The binder covers a largely hydrophobic pocket and its more polar rim, formed mainly by helices and loops of bacterial cyclopropane-fatty-acyl-phospholipid synthase.

Target sequence: MGNDLFSRMLDPFMQYSCAYWKDADNLESAQQAKLKMICEKLQLKPGMRVLDIGCGWGGLAHYMASNYDVSVVGVTISAEQQKMAQERCEGLDVTILLQDYRDLNDQFDRIVSVGMFEHVGPKNYDTYFAVVDRNLKPEGIFLLHTIGSKKTDLNVDPWINKYIFPNGCLPSVRQIAQSSEPHFVMEDWHNFGADYDTTLMAWYERFLAAWPEIADNYSERFKRMFTYYLNACAGAFRARDIQLWQVVFSRGVENGLRVAR

Starting nanobody sequence: DVQLVESGGGLVQAGGSLRLSCAASGFTPLTLKDYWGRQAPGKGREWVSDINARGDTTYYASSVKGRFTISRDNAKNTLYLQMNNLKPEDTALYYCVKEELFLLTLPFDVWGQGTQVTVSS

Predicted complex (target, then binder):
Amino acid sequence: MGNDLFSRMLDPFMQYSCAYWKDADNLESAQQAKLKMICEKLQLKPGMRVLDIGCGWGGLAHYMASNYDVSVVGVTISAEQQKMAQERCEGLDVTILLQDYRDLNDQFDRIVSVGMFEHVGPKNYDTYFAVVDRNLKPEGIFLLHTIGSKKTDLNVDPWINKYIFPNGCLPSVRQIAQSSEPHFVMEDWHNFGADYDTTLMAWYERFLAAWPEIADNYSERFKRMFTYYLNACAGAFRARDIQLWQVVFSRGVENGLRVAR
Amino acid sequence: DVQLVESGGGLVQAGGSLRLSCAASGFTPLTLKDYWGRQAPGKGREWVSDINARGDTTYYASSVKGRFTISRDNAKNTLYLQMNNLKPEDTALYYCVKEELFLLTLPFDVWGQGTQVTVSS
Repeated sequence: MGNDLFSRMLDPFMQYSCAYWKDADNLESAQQAKLKMICEKLQLKPGMRVLDIGCGWGGLAHYMASNYDVSVVGVTISAEQQKMAQERCEGLDVTILLQDYRDLNDQFDRIVSVGMFEHVGPKNYDTYFAVVDRNLKPEGIFLLHTIGSKKTDLNVDPWINKYIFPNGCLPSVRQIAQSSEPHFVMEDWHNFGADYDTTLMAWYERFLAAWPEIADNYSERFKRMFTYYLNACAGAFRARDIQLWQVVFSRGVENGLRVAR
Repeated sequence: DVQLVESGGGLVQAGGSLRLSCAASGFTPLTLKDYWGRQAPGKGREWVSDINARGDTTYYASSVKGRFTISRDNAKNTLYLQMNNLKPEDTALYYCVKEELFLLTLPFDVWGQGTQVTVSS
């Protein structure tokens, strides 16, 4: 029943990732702005095939297919996510695969990955970019949306490391650059980590407002720990210890690539 | 460091009963959901039953409702599946699964190795 929590805390497209607040004053419009910005950075055009690595509950896949007339293949390793994403995308040209991204062998015009790279781990970054390279057409664009660390191997809050992100390591600029360089030209690196402070505080307010309706499925200890979790993360972004990156890759576009913001 | 170890499977005649157990270790207090899944020979994985953190709200697949009972013992960090009136179509590898929160990314499932249940006619 984690969906009762997320469905009430998140926006209608169920975006469990940083929203874009530049021209927005509420969570729903900020998440729509982030979805739109992703599509503009990918330069989606009708008829393209798009791969969504780590597609979650299908909000981005839905947005891309319904607004840009593209065909989307989403991948997840969660059966619950696959089911919900396929249901959300019913009637659209979206296929959700229950599959490890490493097993993909196809050709896509565009590839996007939101909130999945944090699961990959440093030993697998080379493989990650090789898989993207193999599945991206020569003229394609890849967008990576990930939390990043200001230092290689930096641990954030010790409580987060122990309880939320055990043995986890957020990517650094150096690590992404090292693993992507054999495959791609980095066209843009957009850091808007301060927006994640704002996003997390909006989630916290919605969580508190929803708590009386969902409390029966959780414990008071859960409430205390989830409260700490959201606020500690917001603090880490506010302090600039961790960051939020959208990195755009290509194989070198003639005359350069102008990346939307 | 999360580990799930299932036990209690075996060979049983149709109409019989088995009780599966799942011992969990290394879990964080922010586990979102616990459930049993299964995979029959030559078929995909199927959700069977889930239970809330307190252990008082349960859900079942239509194929097992009325025959299977999920429960938990939070003091022992153990999840159970009581299976009654077993049928040959219940033959499968049964998995204990926990959905875990991960730093500001989509929750992910942790799967055990599974315990085999074989129901003979």

Every complex here is a computed model, and every outcome is a prediction rather than a measurement. Numbering is sequential along each chain, not by an antibody scheme. Substitutions belong to the binder, and their contact partners to the target. Each variant is compared with the parent, the best design so far.

Problem: Binder L32 (CDR1) touches target F6 and F222, and N52 (CDR2) hydrogen-bonds to the backbone of target D216. True or false: L32Y+N52D is predicted to outperform the parent.

Solution: False, it is predicted to underperform badly. No reliable pose emerges, so contacts cannot explain why, though an aspartate near target D216 may be repelled.

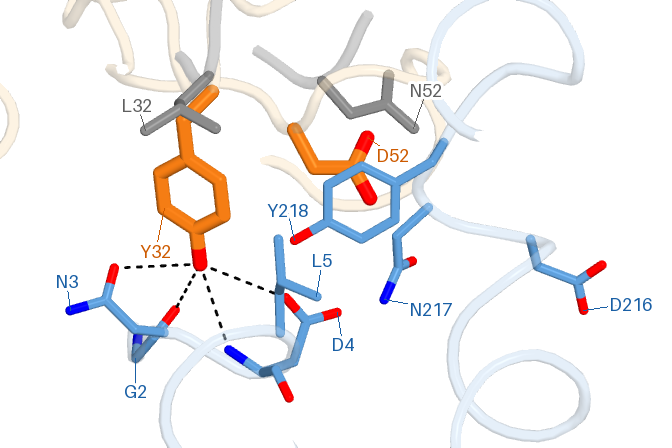
L32Y+N52D near target L5 and D216, with old side chains gray, new ones orange and target residues blue. Only one of the repeated predictions is pictured each time, with dashes for its possible hydrogen bonds; some don't hold up in repeat predictions, and the text doesn't count them.

Problem: Binder K33 (CDR1) forms a salt bridge with target E80, N52 bonds to D216, and F108 (CDR3) touches H119. Does K33I+N52H+F108Y impair predicted binding?

Solution: Yes, predicted binding is impaired. The pose is uncertain, but isoleucine cannot keep the salt bridge, which may contribute.

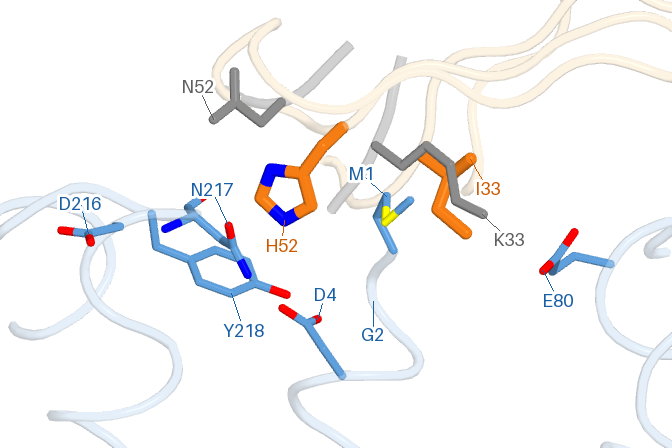
N52H and K33I near target E80 and D216.

Problem: Binder K33 pairs with target E80, while L106 (CDR3) rests against G56 and W57. Tell me if K33W+L106N compromises modelled binding.

Solution: Yes, modelled binding is severely compromised. The binder cannot be placed with confidence; losing both a charge pair and a hydrophobic contact is a plausible cause.

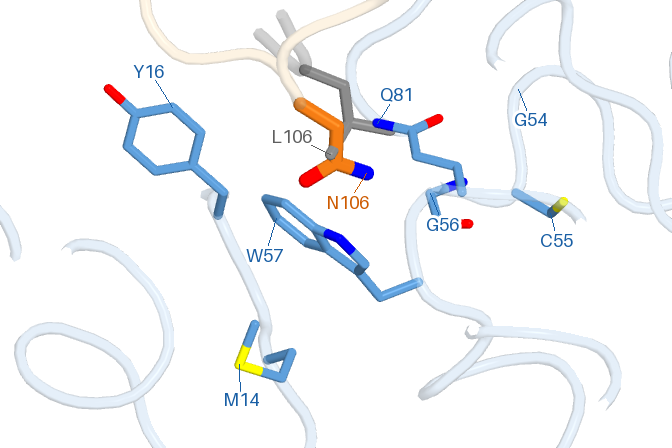
L106N near target G56 and W57.

Problem: Binder N52 and R54 (CDR2) hydrogen-bond to target D216, R54 adding a salt bridge, and L106 meets G56 and W57. Summarise the predicted binding consequence of N52S+R54L+L106F.

Solution: Essentially unaltered binding is predicted, so the parent stays. The bonds to D216 disappear, while F106 additionally reaches target Y16. Extra aromatic packing may offset the polar losses.

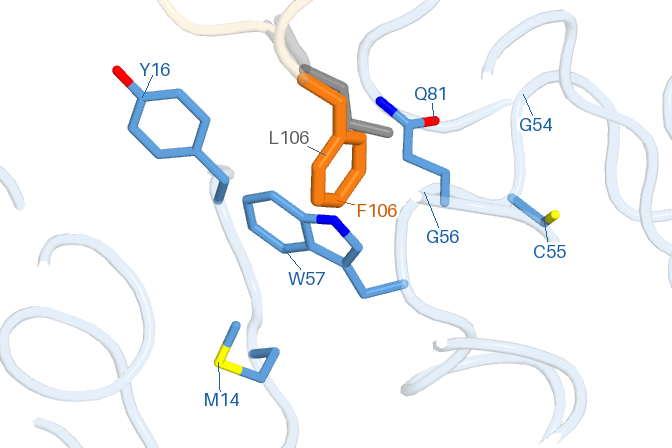
L106F near target Y16, G56 and W57.

Problem: Binder E100 (CDR3) has no stable partner, and L106 lies against target G56 and W57. Does E100I+L106F weaken or strengthen predicted binding?

Solution: It strengthens predicted binding and becomes the parent. F106 again adds target Y16, I100 finds no steady partner, and binder L30 gains a backbone hydrogen bond with Y163. The ring may pay off when CDR2 is intact, or removing the charge may help; neither substitution is tested alone.

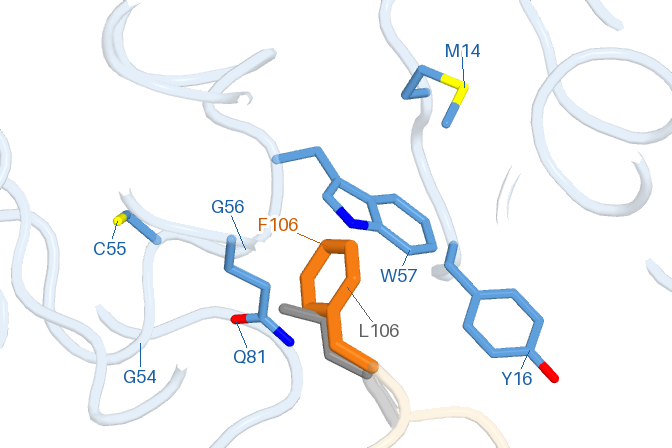
L106F beside target Y16, W57 and Q81.

Problem: In CDR2, binder R54 now leans on target D216, and Y59 on M1. True or false: R54N+Y59A is expected to bind better than the parent.

Solution: False, the two are expected to tie, and the parent stays. Neither new residue holds a contact, suggesting that these side chains contribute little in this parent.

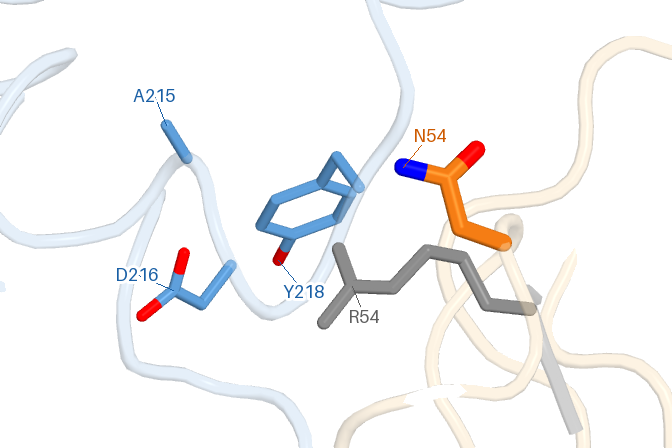
R54N near target D216 and Y218.

Problem: Binder L30 (CDR1) nestles among target I164, F222, M225 and F226, while A53 (CDR2) only grazes N217. Does L30I+A53F impair computed binding?

Solution: No, it improves computed binding, and both substitutions carry forward. I30 trades F226 for packing against W159 and Y163. F53 covers target N217, Y218 and S219 and forms a backbone hydrogen bond with N217. Filling this underused patch is a likely benefit, though I30 may share the credit.

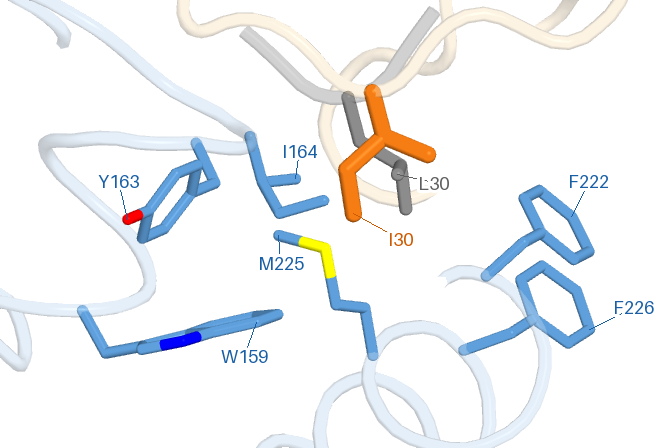
L30I among target W159, Y163, F222 and F226.

Problem: Binder I30 sits in the hydrophobic patch around target F222, T57 (CDR2) lacks a steady partner, and F106 touches Y16, G56 and W57. Tell me if I30L+T57K+F106P compromises predicted binding.

Solution: It doesn't; it strengthens predicted binding and becomes the parent. The restored L30 regains F226, K57 forms a salt bridge with D216, and P106 meets W57 and Q81. The charge pair may help, and proline may stiffen CDR3, but their effects are not separated.

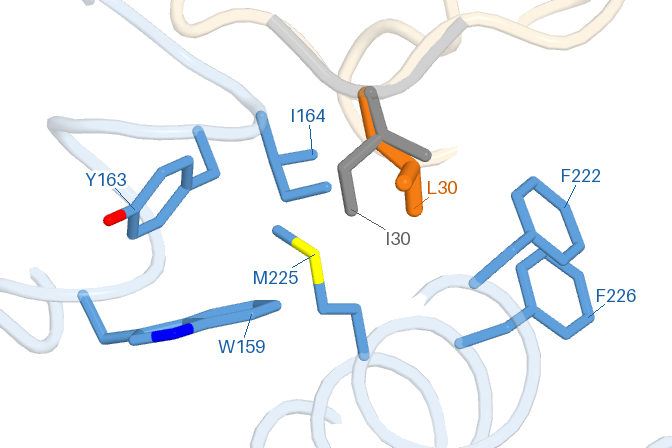
I30L among target I164, F222, M225 and F226.

Problem: Binder D50 (CDR2) brushes target M1, and K57 pairs with D216. Summarise the modelled binding consequence of D50S+K57R.

Solution: Greatly reduced binding is modelled. R57 keeps the salt bridge and S50 has no lasting contact, so local contacts explain little. Elsewhere, binder T28 loses K162 and Y163, and F53 its packing on N217, hinting at shifted loops.

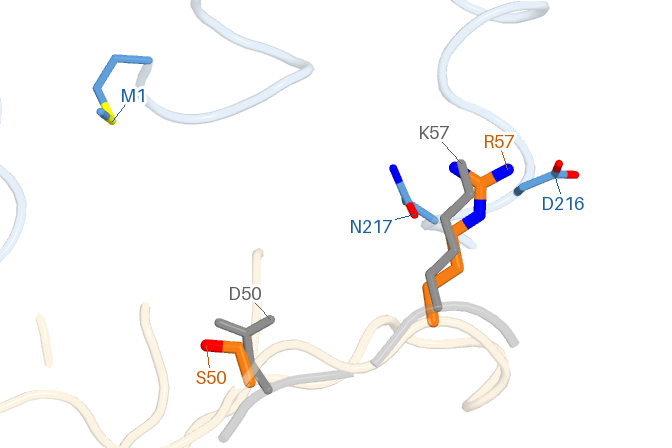
K57R and D50S near target M1 and D216.

Problem: In CDR3, binder F102 touches target H119 and I164 through P166; L104 meets Y16, I147 and Y196; and P107 meets F6 and W57. Does F102L+L104H+P107K weaken or strengthen predicted binding?

Solution: It weakens predicted binding sharply. H104 gains hydrogen bonds to E118 and Y196, and K107 a salt bridge with E80, but K107 leaves F6 and W57, and L102 loses H119 and F165. The polar bonds probably cannot repay lost packing and the cost of burying polar groups.

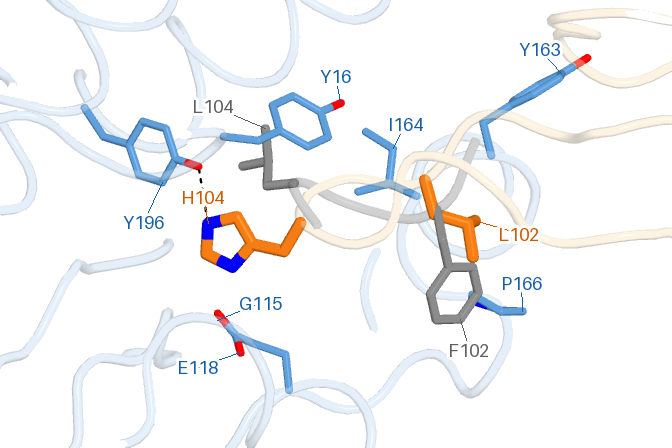
L104H and F102L near target Y16, E118, I164 and Y196.

Problem: Binder F53 covers target N217 through S219, and P106 rests on W57 and Q81. True or false: F53A+P106S is predicted to outperform the parent.

Solution: False, it is predicted to underperform. A53 keeps the backbone bond but packs only against Y218, and S106 hydrogen-bonds to Q81 but loses W57. Less buried surface is the likely cost.

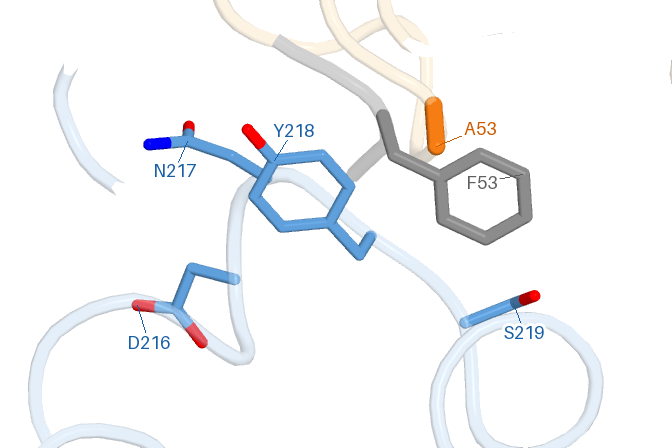
F53A near target N217, Y218 and S219.

Problem: Binder K33 now touches target M1, R54 forms a salt bridge with D216, and F102 lies against H119 and I164 through P166. Does K33N+R54H+F102Y impair expected binding?

Solution: No; expected binding is left intact, and the parent stays. N33 and Y102 keep the same partners, while H54 swaps the salt bridge for a hydrogen bond to the Y218 backbone. Preserved packing probably accounts for the tolerance.

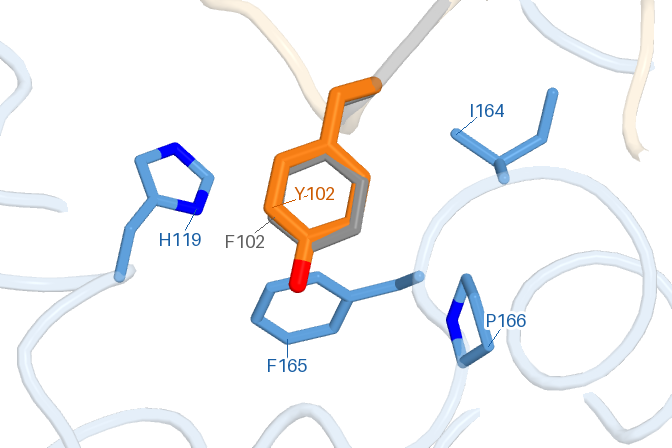
F102Y near target H119, F165 and P166.

Problem: In CDR1, binder T28 hydrogen-bonds to the backbone of target K162, P29 skims Y163, and L30 fills the patch around F222. Tell me if T28V+P29W+L30F compromises computed binding.

Solution: Yes, computed binding is compromised. W29 reaches P166 and F30 adds packing on Y163, but V28 cannot make threonine's hydrogen bond. That loss may matter, or the added bulk may displace the binder, since some CDR2 contacts also vanish.

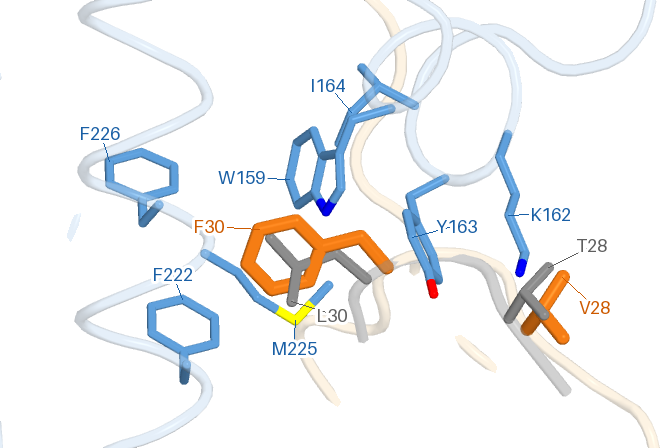
L30F and T28V near target K162, Y163 and F222.

Problem: Binder T31 (CDR1) grazes target F222, and L32 touches F6, Y218 and F222. Binder L103 (CDR3) meets I164 and F165, with backbone bonds to H119 and I164. Summarise the predicted binding consequence of T31W+L32V+L103W.

Solution: Much reduced binding is predicted. W31 gains nothing, V32 keeps only F222, and W103 moves to E118 and L170 without those backbone bonds. Valine may be too short and W103 too bulky.

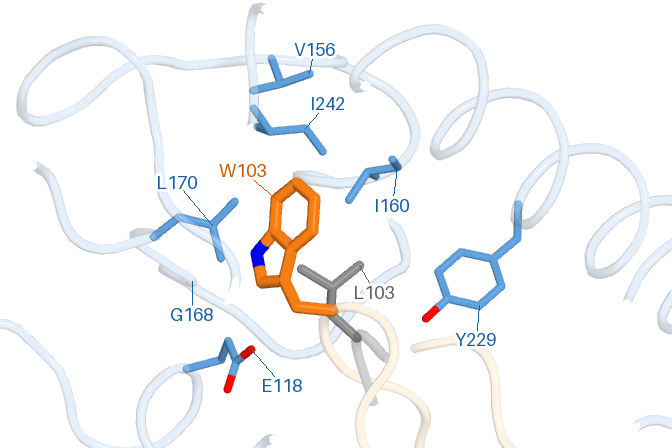
L103W near target E118 and L170.

Problem: Binder F53 spans target N217 through S219, P106 touches W57 and Q81, and F108 now lacks a steady partner. Does F53A+P106L+F108Y weaken or strengthen modelled binding?

Solution: It weakens modelled binding. L106 adds G56 and Y108 reaches H119, but A53 again packs only against Y218. Both variants carrying F53A fall behind, which suggests the ring matters, although both also remove P106.

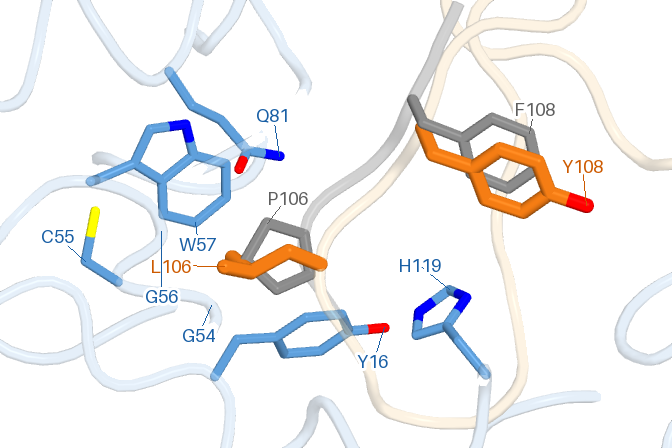
P106L and F108Y near target G56, W57, Q81 and H119.

Problem: Binder T31 lightly contacts target F222, and F53 lies across N217 through S219. True or false: T31F+F53R is expected to bind better than the parent.

Solution: False, it is expected to bind far worse. F31 still only grazes F222, while R53 retains just Y218 and loses the backbone bond to N217. Binder T28 and L30 lose contacts too. Arginine may replace the ring poorly, or bulk at position 31 may disturb CDR1.

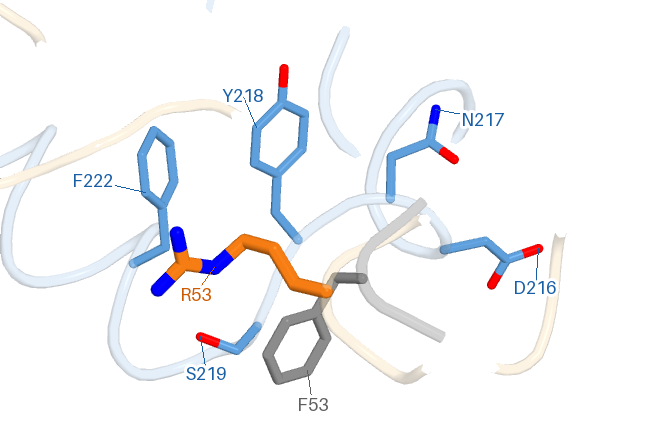
F53R near target N217, Y218 and S219.

The best design carries A53F+T57K+E100I+L106P and is predicted to bind far better than the starting nanobody.

Final sequence: DVQLVESGGGLVQAGGSLRLSCAASGFTPLTLKDYWGRQAPGKGREWVSDINFRGDKTYYASSVKGRFTISRDNAKNTLYLQMNNLKPEDTALYYCVKEILFLLTPPFDVWGQGTQVTVSS

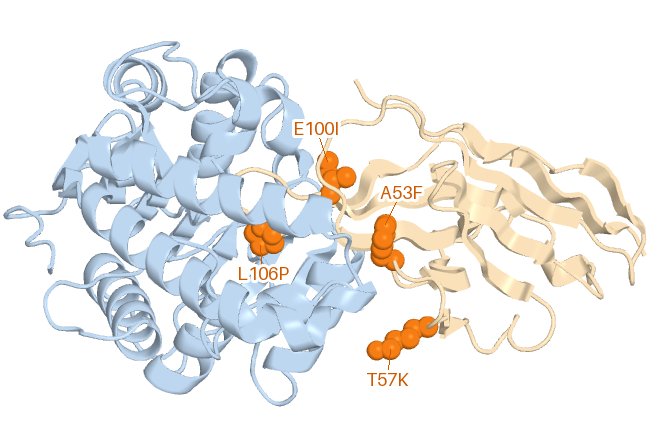
The final complex, with the target pale blue, the binder pale orange and side chains that differ from the start as orange spheres.

The predictions favor a largely hydrophobic CDR3: an aromatic ring at binder position 102 against target H119 and F165, leucines at 103 and 104, and prolines at 106 and 107 against target W57. In CDR1, they favor a hydrogen-bonding threonine at 28 and leucine-sized side chains at 30 and 32 around target F222. In CDR2, they favor phenylalanine at 53 over target N217 through S219, with N52 and K57 bonding to target D216. Binder positions 33, 54 and 59 tolerate some change.

Because the substitutions come in groups, these preferences are inferences. The predictions argue against polar replacements in the packed part of CDR3, large rings at 31 or 103, an acid at 52, and shrinking the side chain at 32 or 53, even when the variant gains contacts elsewhere.